# Designing a minibinder for methylated-DNA--protein-cysteine methyltransferase

Our target is a bacterial methylated-DNA--protein-cysteine methyltransferase.

Target sequence: MMEQLDKGYLFTDIGALEVAGTEHGIMSVTFVENVDTGAACMTSVVQQCITELSQYFGGKRTMFSVLLNPGGTEFRRLVWLALCEIPFGQTKSYRDVAMAIHRPRSAHAVGGAVGHNPIAIIVPCHRVIGSDGALTGYTGGLDRKRWLLEHERRVLAARG

Starting binder: MEETIKEKGADMFELAEKARELAKKLGYDTSLFAVLQDKDGKFTAFFENDKGEELKIKLEIIN

This is the structural model for those sequences.
Amino acid sequence: MMEQLDKGYLFTDIGALEVAGTEHGIMSVTFVENVDTGAACMTSVVQQCITELSQYFGGKRTMFSVLLNPGGTEFRRLVWLALCEIPFGQTKSYRDVAMAIHRPRSAHAVGGAVGHNPIAIIVPCHRVIGSDGALTGYTGGLDRKRWLLEHERRVLAARG
Amino acid sequence: MEETIKEKGADMFELAEKARELAKKLGYDTSLFAVLQDKDGKFTAFFENDKGEELKIKLEIIN
């Protein structure tokens, strides 16, 4: 039996985010250009996620508490957990992430896992950059990655 | 406050953007807003101003 996903949408300065999940956690946060008109009723988990993302974009939240339930391989989930340890406003290289998961020679495989991140922003793959500072890639596009990094810097500067 | 936007030939994404423009003219912050579907399949855009007052704009596609 296929579990039905609940969906909600948050429109932001950098595009619309689709939030999808079940009562067992958020499964995806993705930038979209369409609204799924056949989705299920919104659950409290999806509603909480939209609230937390709204607070993030508003500069009022730097850490997330919503329950996550992404799919993926064991290796991918290990990488995504390590990404969640990168503090708001900071960046790490792919090599730094590989070292953090005790796989120092696997930076290219880490790059693959980062690119397969199903939960944008909350699993902060935008905070992973090249060792020389190059943005390199982002599923939502480099303009969005740049915006997110600048946003986080601006929020920290305003608090400072 | 509640409003409704009906548009022939539009998709829901276009209606959401039209809702953003209406909300802006009404003095609401439009940089950030939610679009949610109720149990009857109807969509509503939710905007909030600096005082925490909510604007709801129902989004309807017509043939």
């Amino acid at each position: 039996m296929m579990e039905q996903l609940d969906k909600g949408y948050l429109f932001t300065d950098i595009g619309a985010l689709e939030v999808a999940g079940t009562e067992h956690g958020i499964m995806s946060v993705t930038f979209v250009e369409n609204v799924d008109t056949g989705a299920a009723c919104m659950t409290s988990v999806v509603q909480q996620c939209i609230t937390e993302l709204s607070q993030y974009f508003g500069g009022k939240r730097t850490m997330f508490s919503v329950l996550l339930n992404p799919g993926g391989t064991e290796f991918r989930r290990l990488v995504w957990l390590a990404l969640c340890e990168i503090p708001f406003g900071q960046t790490k290289s792919y090599r730094d992430v590989a070292m953090a998961i005790h796989r120092p020679r696997s930076a290219h495989a880490v790059g693959g896992a980062v690119g397969h991140n199903p939960i944008a922003i909350i699993v902060p793959c935008h905070r992973v950059i090249g060792s020389d500072g190059a943005l390199t890639g982002y599923t939502g596009g480099l303009d969005r990655k740049r915006w997110l990094l600048e946003h986080e810097r601006r929020v920290l500067a305003a608090r400072g | 406050m509640e409003e409704t936007i009906k548009e022939k030939g539009a998709d829901m994404f276009e209606l959401a953007e039209k809702a953003r423009e209406l909300a802006k003219k009404l003095g609401y912050d439009t940089s950030l807003f939610a679009v949610l579907q109720d149990k009857d399949g109807k969509f509503t855009a939710f905007f909030e101003n600096d005082k925490g007052e909510e604007l709801k704009i129902k989004l309807e596609i017509i043939n």

Every structure and binding effect we discuss is inferred by computation, and none has been observed experimentally.

## Q37→E

We begin with Q37→E, which is expected to be a weaker binder than the starting sequence. On the binder's second strand, Q37 hydrogen bonds to the backbone of target T37, whereas glutamate reaches the backbone of target G38 and A39. Trading a neutral amide for an acid may suit this loop poorly, though the contacts alone don't settle why.

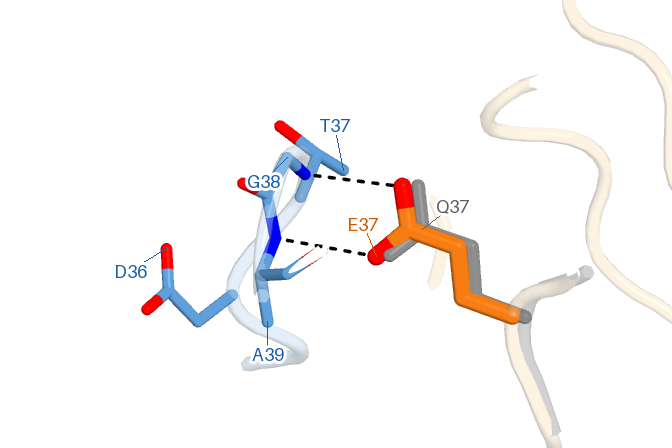
Q37→E beside target D36, T37, G38 and A39, with the old side chain gray, the new one orange and target residues blue. Here and below, any dashes link polar atoms that lie close in one sampled model; some don't hold up in repeat predictions, and the text doesn't count them.

## F33→W

With F33→W, we expect a much weaker binder. Binder F33, on the same strand, both pairs its backbone with target F11 and rests against that residue. Tryptophan yields no reliable model of the complex, perhaps because its larger ring cannot fit while the strands stay paired.

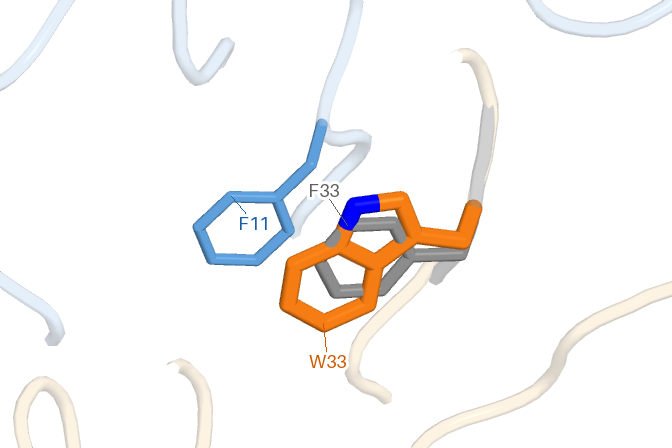
F33→W beside target F11.

## L32→M/A34→L/Q37→S

This design, too, is expected to be a far weaker binder. In the parent sequence, L32 sits against target L10, T12, S54 and F57, A34 grazes target Y9, L10 and I50, and Q37 bonds to the target backbone. The variant cannot be placed with confidence. Leucine might crowd the space around position 34, but we cannot separate the three changes.

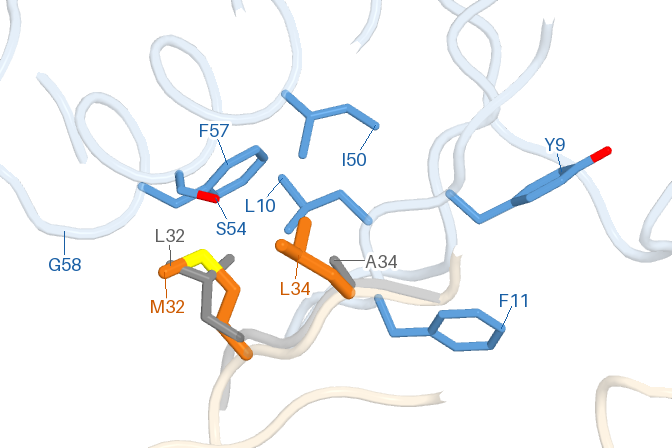
L32→M and A34→L near target Y9, L10, I50, S54 and F57.

## F43→W

F43→W is expected to give a stronger binder. On the binder's third strand, phenylalanine touches target V35 and T37. Tryptophan keeps both and extends to target Y9, so its broader ring probably covers more of this patch. Binder M12 also picks up target T37, and the design improves despite losing the hydrogen bond from binder Q37. We carry W43 forward.

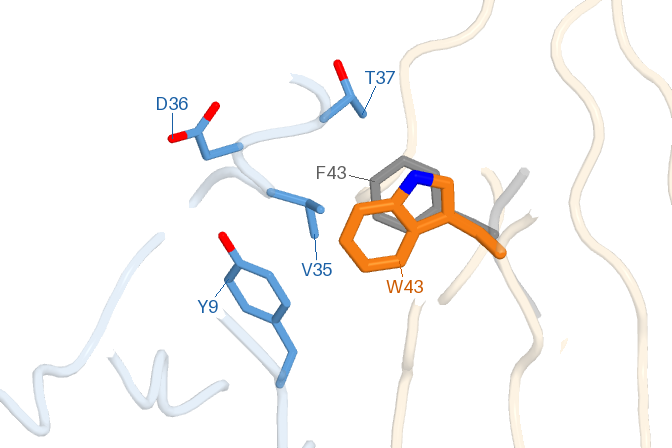
F43→W near target Y9, V35, D36 and T37.

## F13→Y/S31→P

Next comes F13→Y/S31→P, expected to be a stronger binder than its parent sequence. In the binder's first helix, tyrosine retains phenylalanine's contacts with target F11, A16, E33 and N34 and adds target V35. Its hydroxyl plausibly suits this partly polar surface. In the binder loop, proline leans against target D13, where serine made a backbone hydrogen bond. Binder E17 now meets target F11 as well. Either change could be responsible, and both enter the parent sequence.

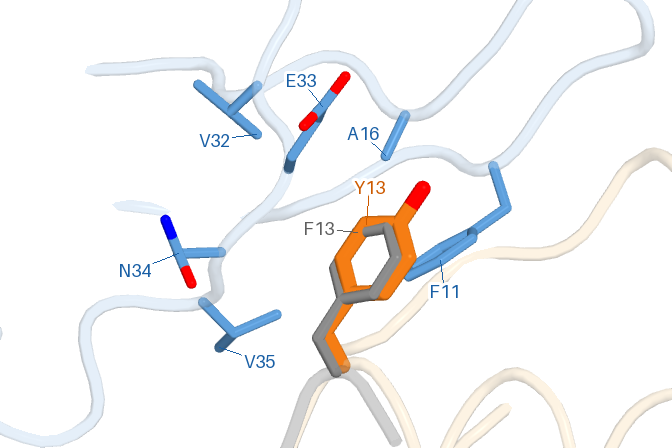
F13→Y near target F11, A16, E33, N34 and V35.

## L36→I/L59→Q

Here the expectation is a much weaker binder. Binder L36 lies against target M42, while L59, on the binder's fourth strand, has no lasting contact with the target. The variant gives no dependable bound structure. Isoleucine's branching could spoil the local fit, or polar glutamine could unsettle the binder's fold.

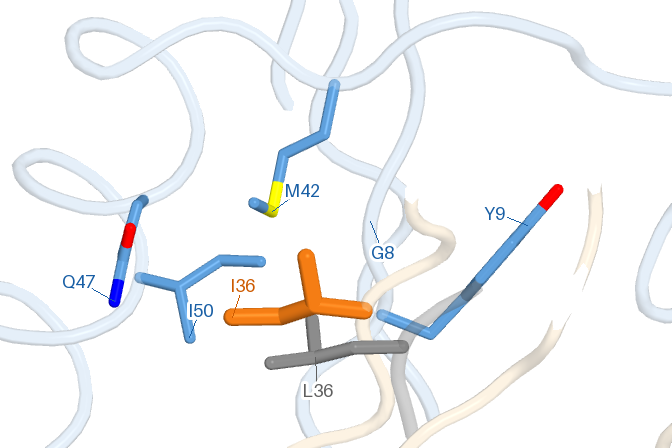
L36→I near target G8, Y9, M42 and I50.

## Y28→F

Y28→F is expected to be a comparable binder. Neither ring at this binder loop position engages the target consistently, so the hydroxyl seems dispensable. The parent sequence stays as it is.

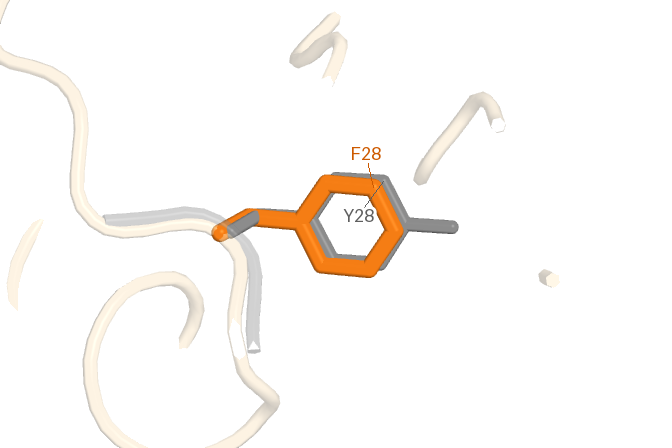
Y28→F, with no target residue close enough to show.

## E17→F/V35→Y

From E17→F/V35→Y we expect a far weaker binder. Binder E17, in the first helix, and V35, on the second strand, both touch target F11, and V35 also pairs its backbone with target Y9. With two new rings, no convincing complex emerges. There may be too little room around target F11, though either change could be the cause.

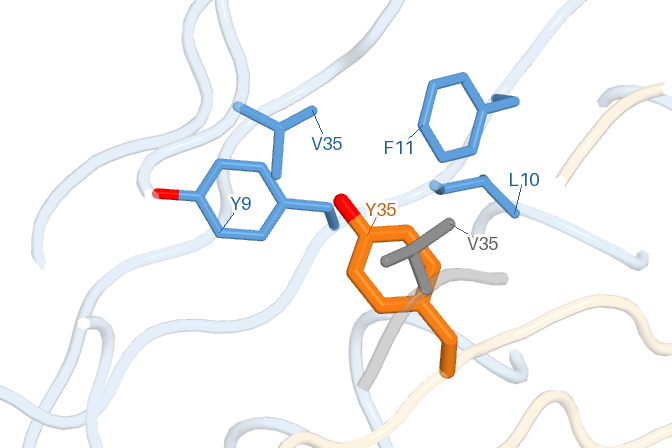
V35→Y near target Y9, L10, F11 and V35.

## D40→N/F46→Y

Expected binding is essentially unchanged with D40→N/F46→Y. One change removes a charge from a binder loop and the other adds a hydroxyl on the third strand. Neither position holds a contact with the target before or after, and we keep neither change.

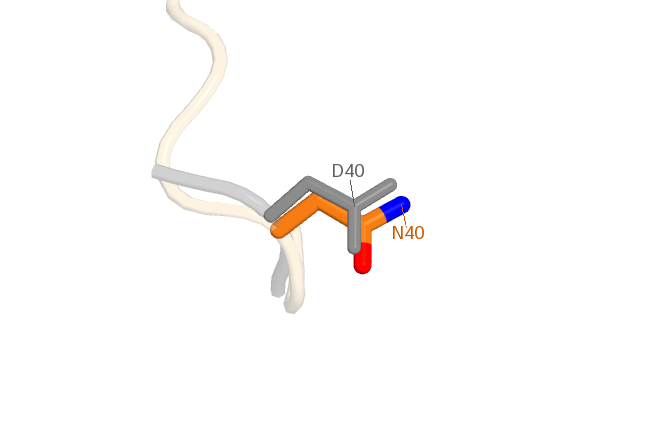
D40→N, with no target residue near enough to draw.

## D11→T/Y28→F/D40→N

This combination is expected to be about as strong a binder as the parent sequence. It strips two negative charges and a hydroxyl from binder loops. None of these residues, old or new, settles against the target, which likely explains the indifference. Again the parent sequence stands.

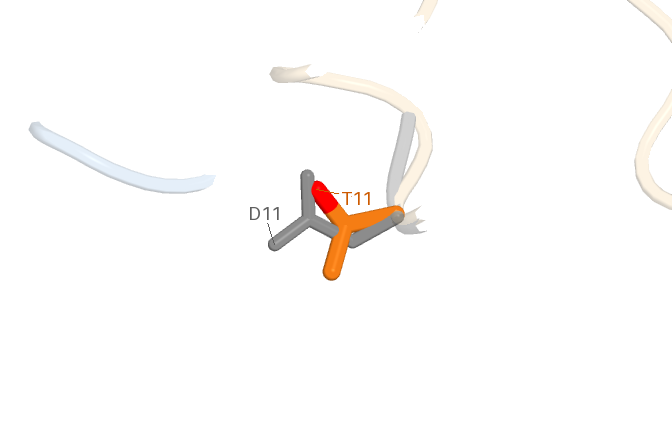
D11→T, with no target residue in range.

## Y28→F/T30→V/L32→A

With Y28→F/T30→V/L32→A, we expect a stronger binder. The loop positions 28 and 30 still make no regular contact. On the second strand, alanine keeps leucine's contacts with target L10 and F57 but gives up T12 and S54.

The gains appear elsewhere. Binder R20, in the first helix, now hydrogen bonds to the backbone of target T12 and forms a salt bridge with target D13. Binder P31 trades its packing against D13 for a backbone hydrogen bond, while binder M12 lets go of target T37. A smaller residue at 32 may let this end of the binder settle closer, although the design does not isolate that change. We carry all three forward.

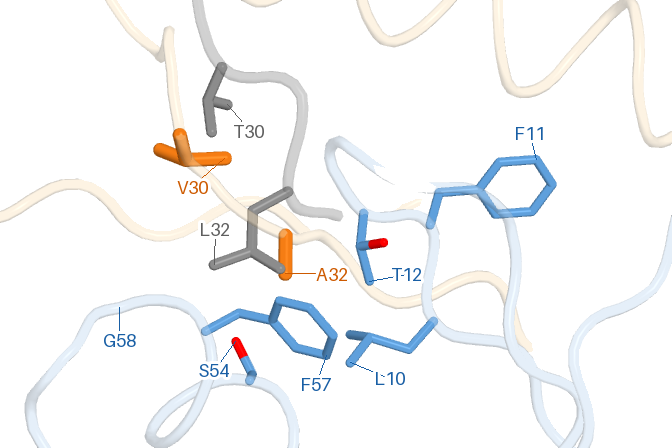
L32→A and T30→V near target L10, F11, T12, S54 and F57.

## R20→A/V35→Q

R20→A/V35→Q is expected to be a much weaker binder. Alanine cannot supply arginine's bonds to target T12 and D13, and glutamine puts a longer, polar side chain where valine meets the ring of target F11. Either could explain why the complex is no longer modelled reliably.

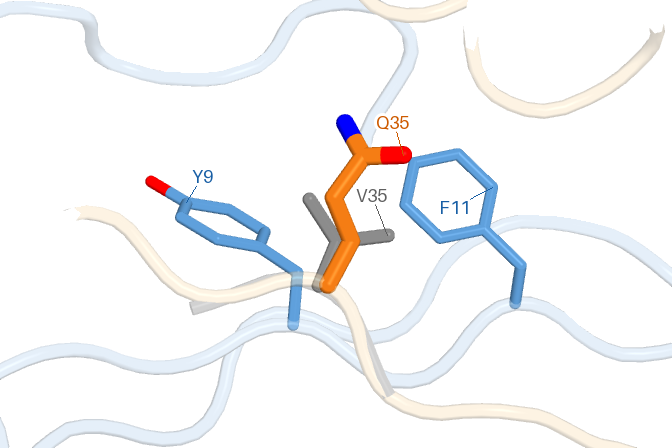
V35→Q beside target Y9 and F11.

## P31→M/V35→G/L36→M

A far weaker binder is also our expectation for P31→M/V35→G/L36→M. In the parent sequence, P31 bonds to the backbone of target D13 and touches F57, V35 engages target Y9 and F11, and L36 now rests on target G8 and C41. The variant's placement is uncertain. Losing rigid proline and putting glycine in the strand could loosen the segment that pairs with the target, but we cannot apportion the effect.

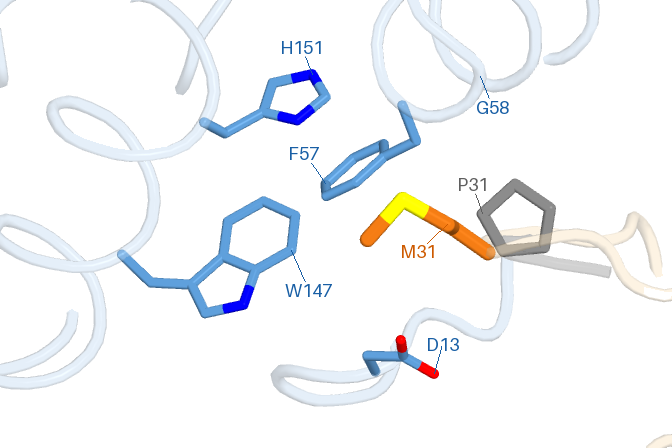
P31→M near target D13, F57 and G58.

## D38→A

For D38→A, we expect a binder of similar strength. Aspartate, on the binder's second strand, only brushes target A40, and alanine makes no persistent contact. The backbone bond from binder P31 to target D13 also drops out, with no evident cost. The acid seems to contribute little, and we retain the parent sequence.

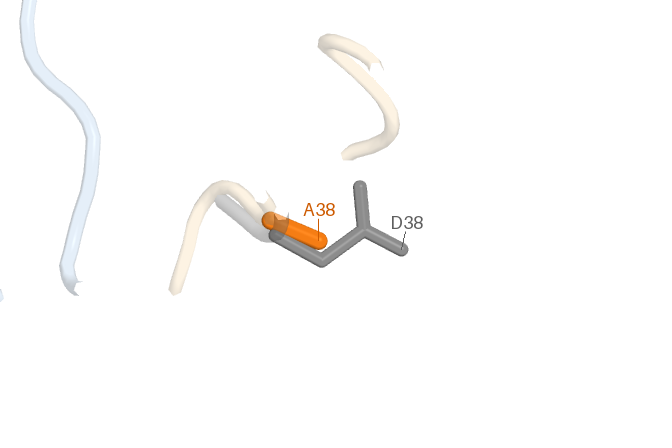
D38→A, with no target residue close enough to appear.

## P31→H/A32→L/K39→I

This design is expected to be a weaker binder. Histidine keeps the backbone bond to target D13 and adds another hydrogen bond and packing there, but leaves F57. Leucine recovers target T12 and S54. In the loop after the second strand, lysine lay against target M42, whereas isoleucine only skims C41.

Binder M12 regains target T37, but L36 loses target G8, and R20 loses both its bonds to target T12 and D13. That fits the idea that a small residue at 32 helps R20 reach the target, though histidine could also be competing for D13.

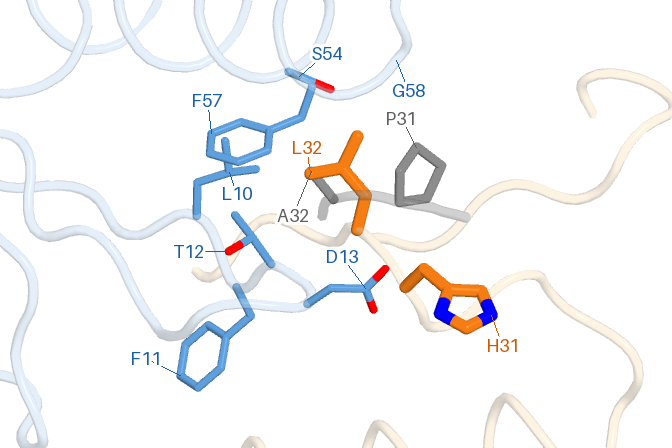
A32→L and P31→H near target L10, T12, D13, S54 and F57.

## V35→A/Q37→D/K39→D

We expect V35→A/Q37→D/K39→D to be a much weaker binder. Alanine preserves valine's contacts with target Y9 and F11. Binder Q37, which in this parent sequence bonds to the backbones of target T37 and C41, becomes an aspartate that scarcely reaches A39. Aspartate at 39 loses target M42, the binder shifts position, and binder L36 comes away from target G8. The two short acids probably fail to hold this target loop, though the smaller side chain at 35 may contribute.

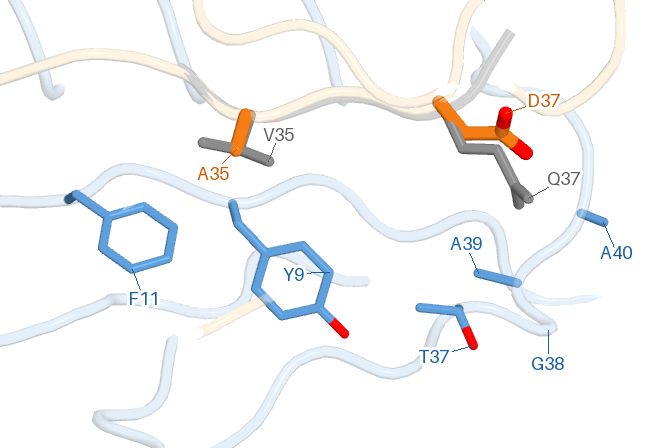
Q37→D and V35→A near target Y9, F11, T37, G38 and A39.

## The resulting design

The best design overall combines F13→Y/Y28→F/T30→V/S31→P/L32→A/F43→W. It is expected to be a much stronger binder than the starting sequence, and its interface is modelled with confidence.

Final binder: MEETIKEKGADMYELAEKARELAKKLGFDVPAFAVLQDKDGKWTAFFENDKGEELKIKLEIIN

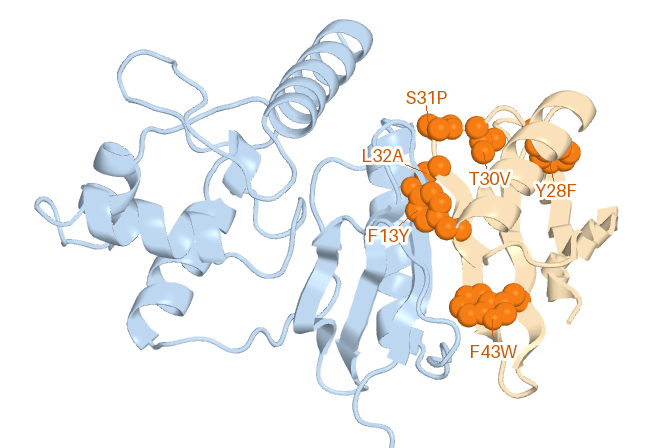
The final complex, with the target pale blue, the binder pale orange and side chains that differ from the start as orange spheres.

## What this target wants

The predictions favor a binder strand that pairs with target Y9 and F11 through binder V35 and F33, with L36 alongside. Phenylalanine fares far better than tryptophan at 33. Compact, hydrophobic valine is the safest choice at 35, where every replacement fared poorly, though always alongside other changes.

They also favor broad aromatic side chains nearby: tryptophan at binder 43, covering target Y9, V35 and T37, and probably tyrosine at binder 13, over target F11 and its neighbors. At one end of the strand, the favored arrangement has proline at 31 and a small residue at 32, with binder R20 reaching target D13. At the other, it has neutral Q37 bonding to the target backbone and the long chain of K39 against target M42.

The predictions argue against an acid at binder 37 and, less directly, against extra bulk around target F11 or a more flexible pairing strand. Modest changes at binder 11, 28, 38, 40 and 46 are expected to matter little.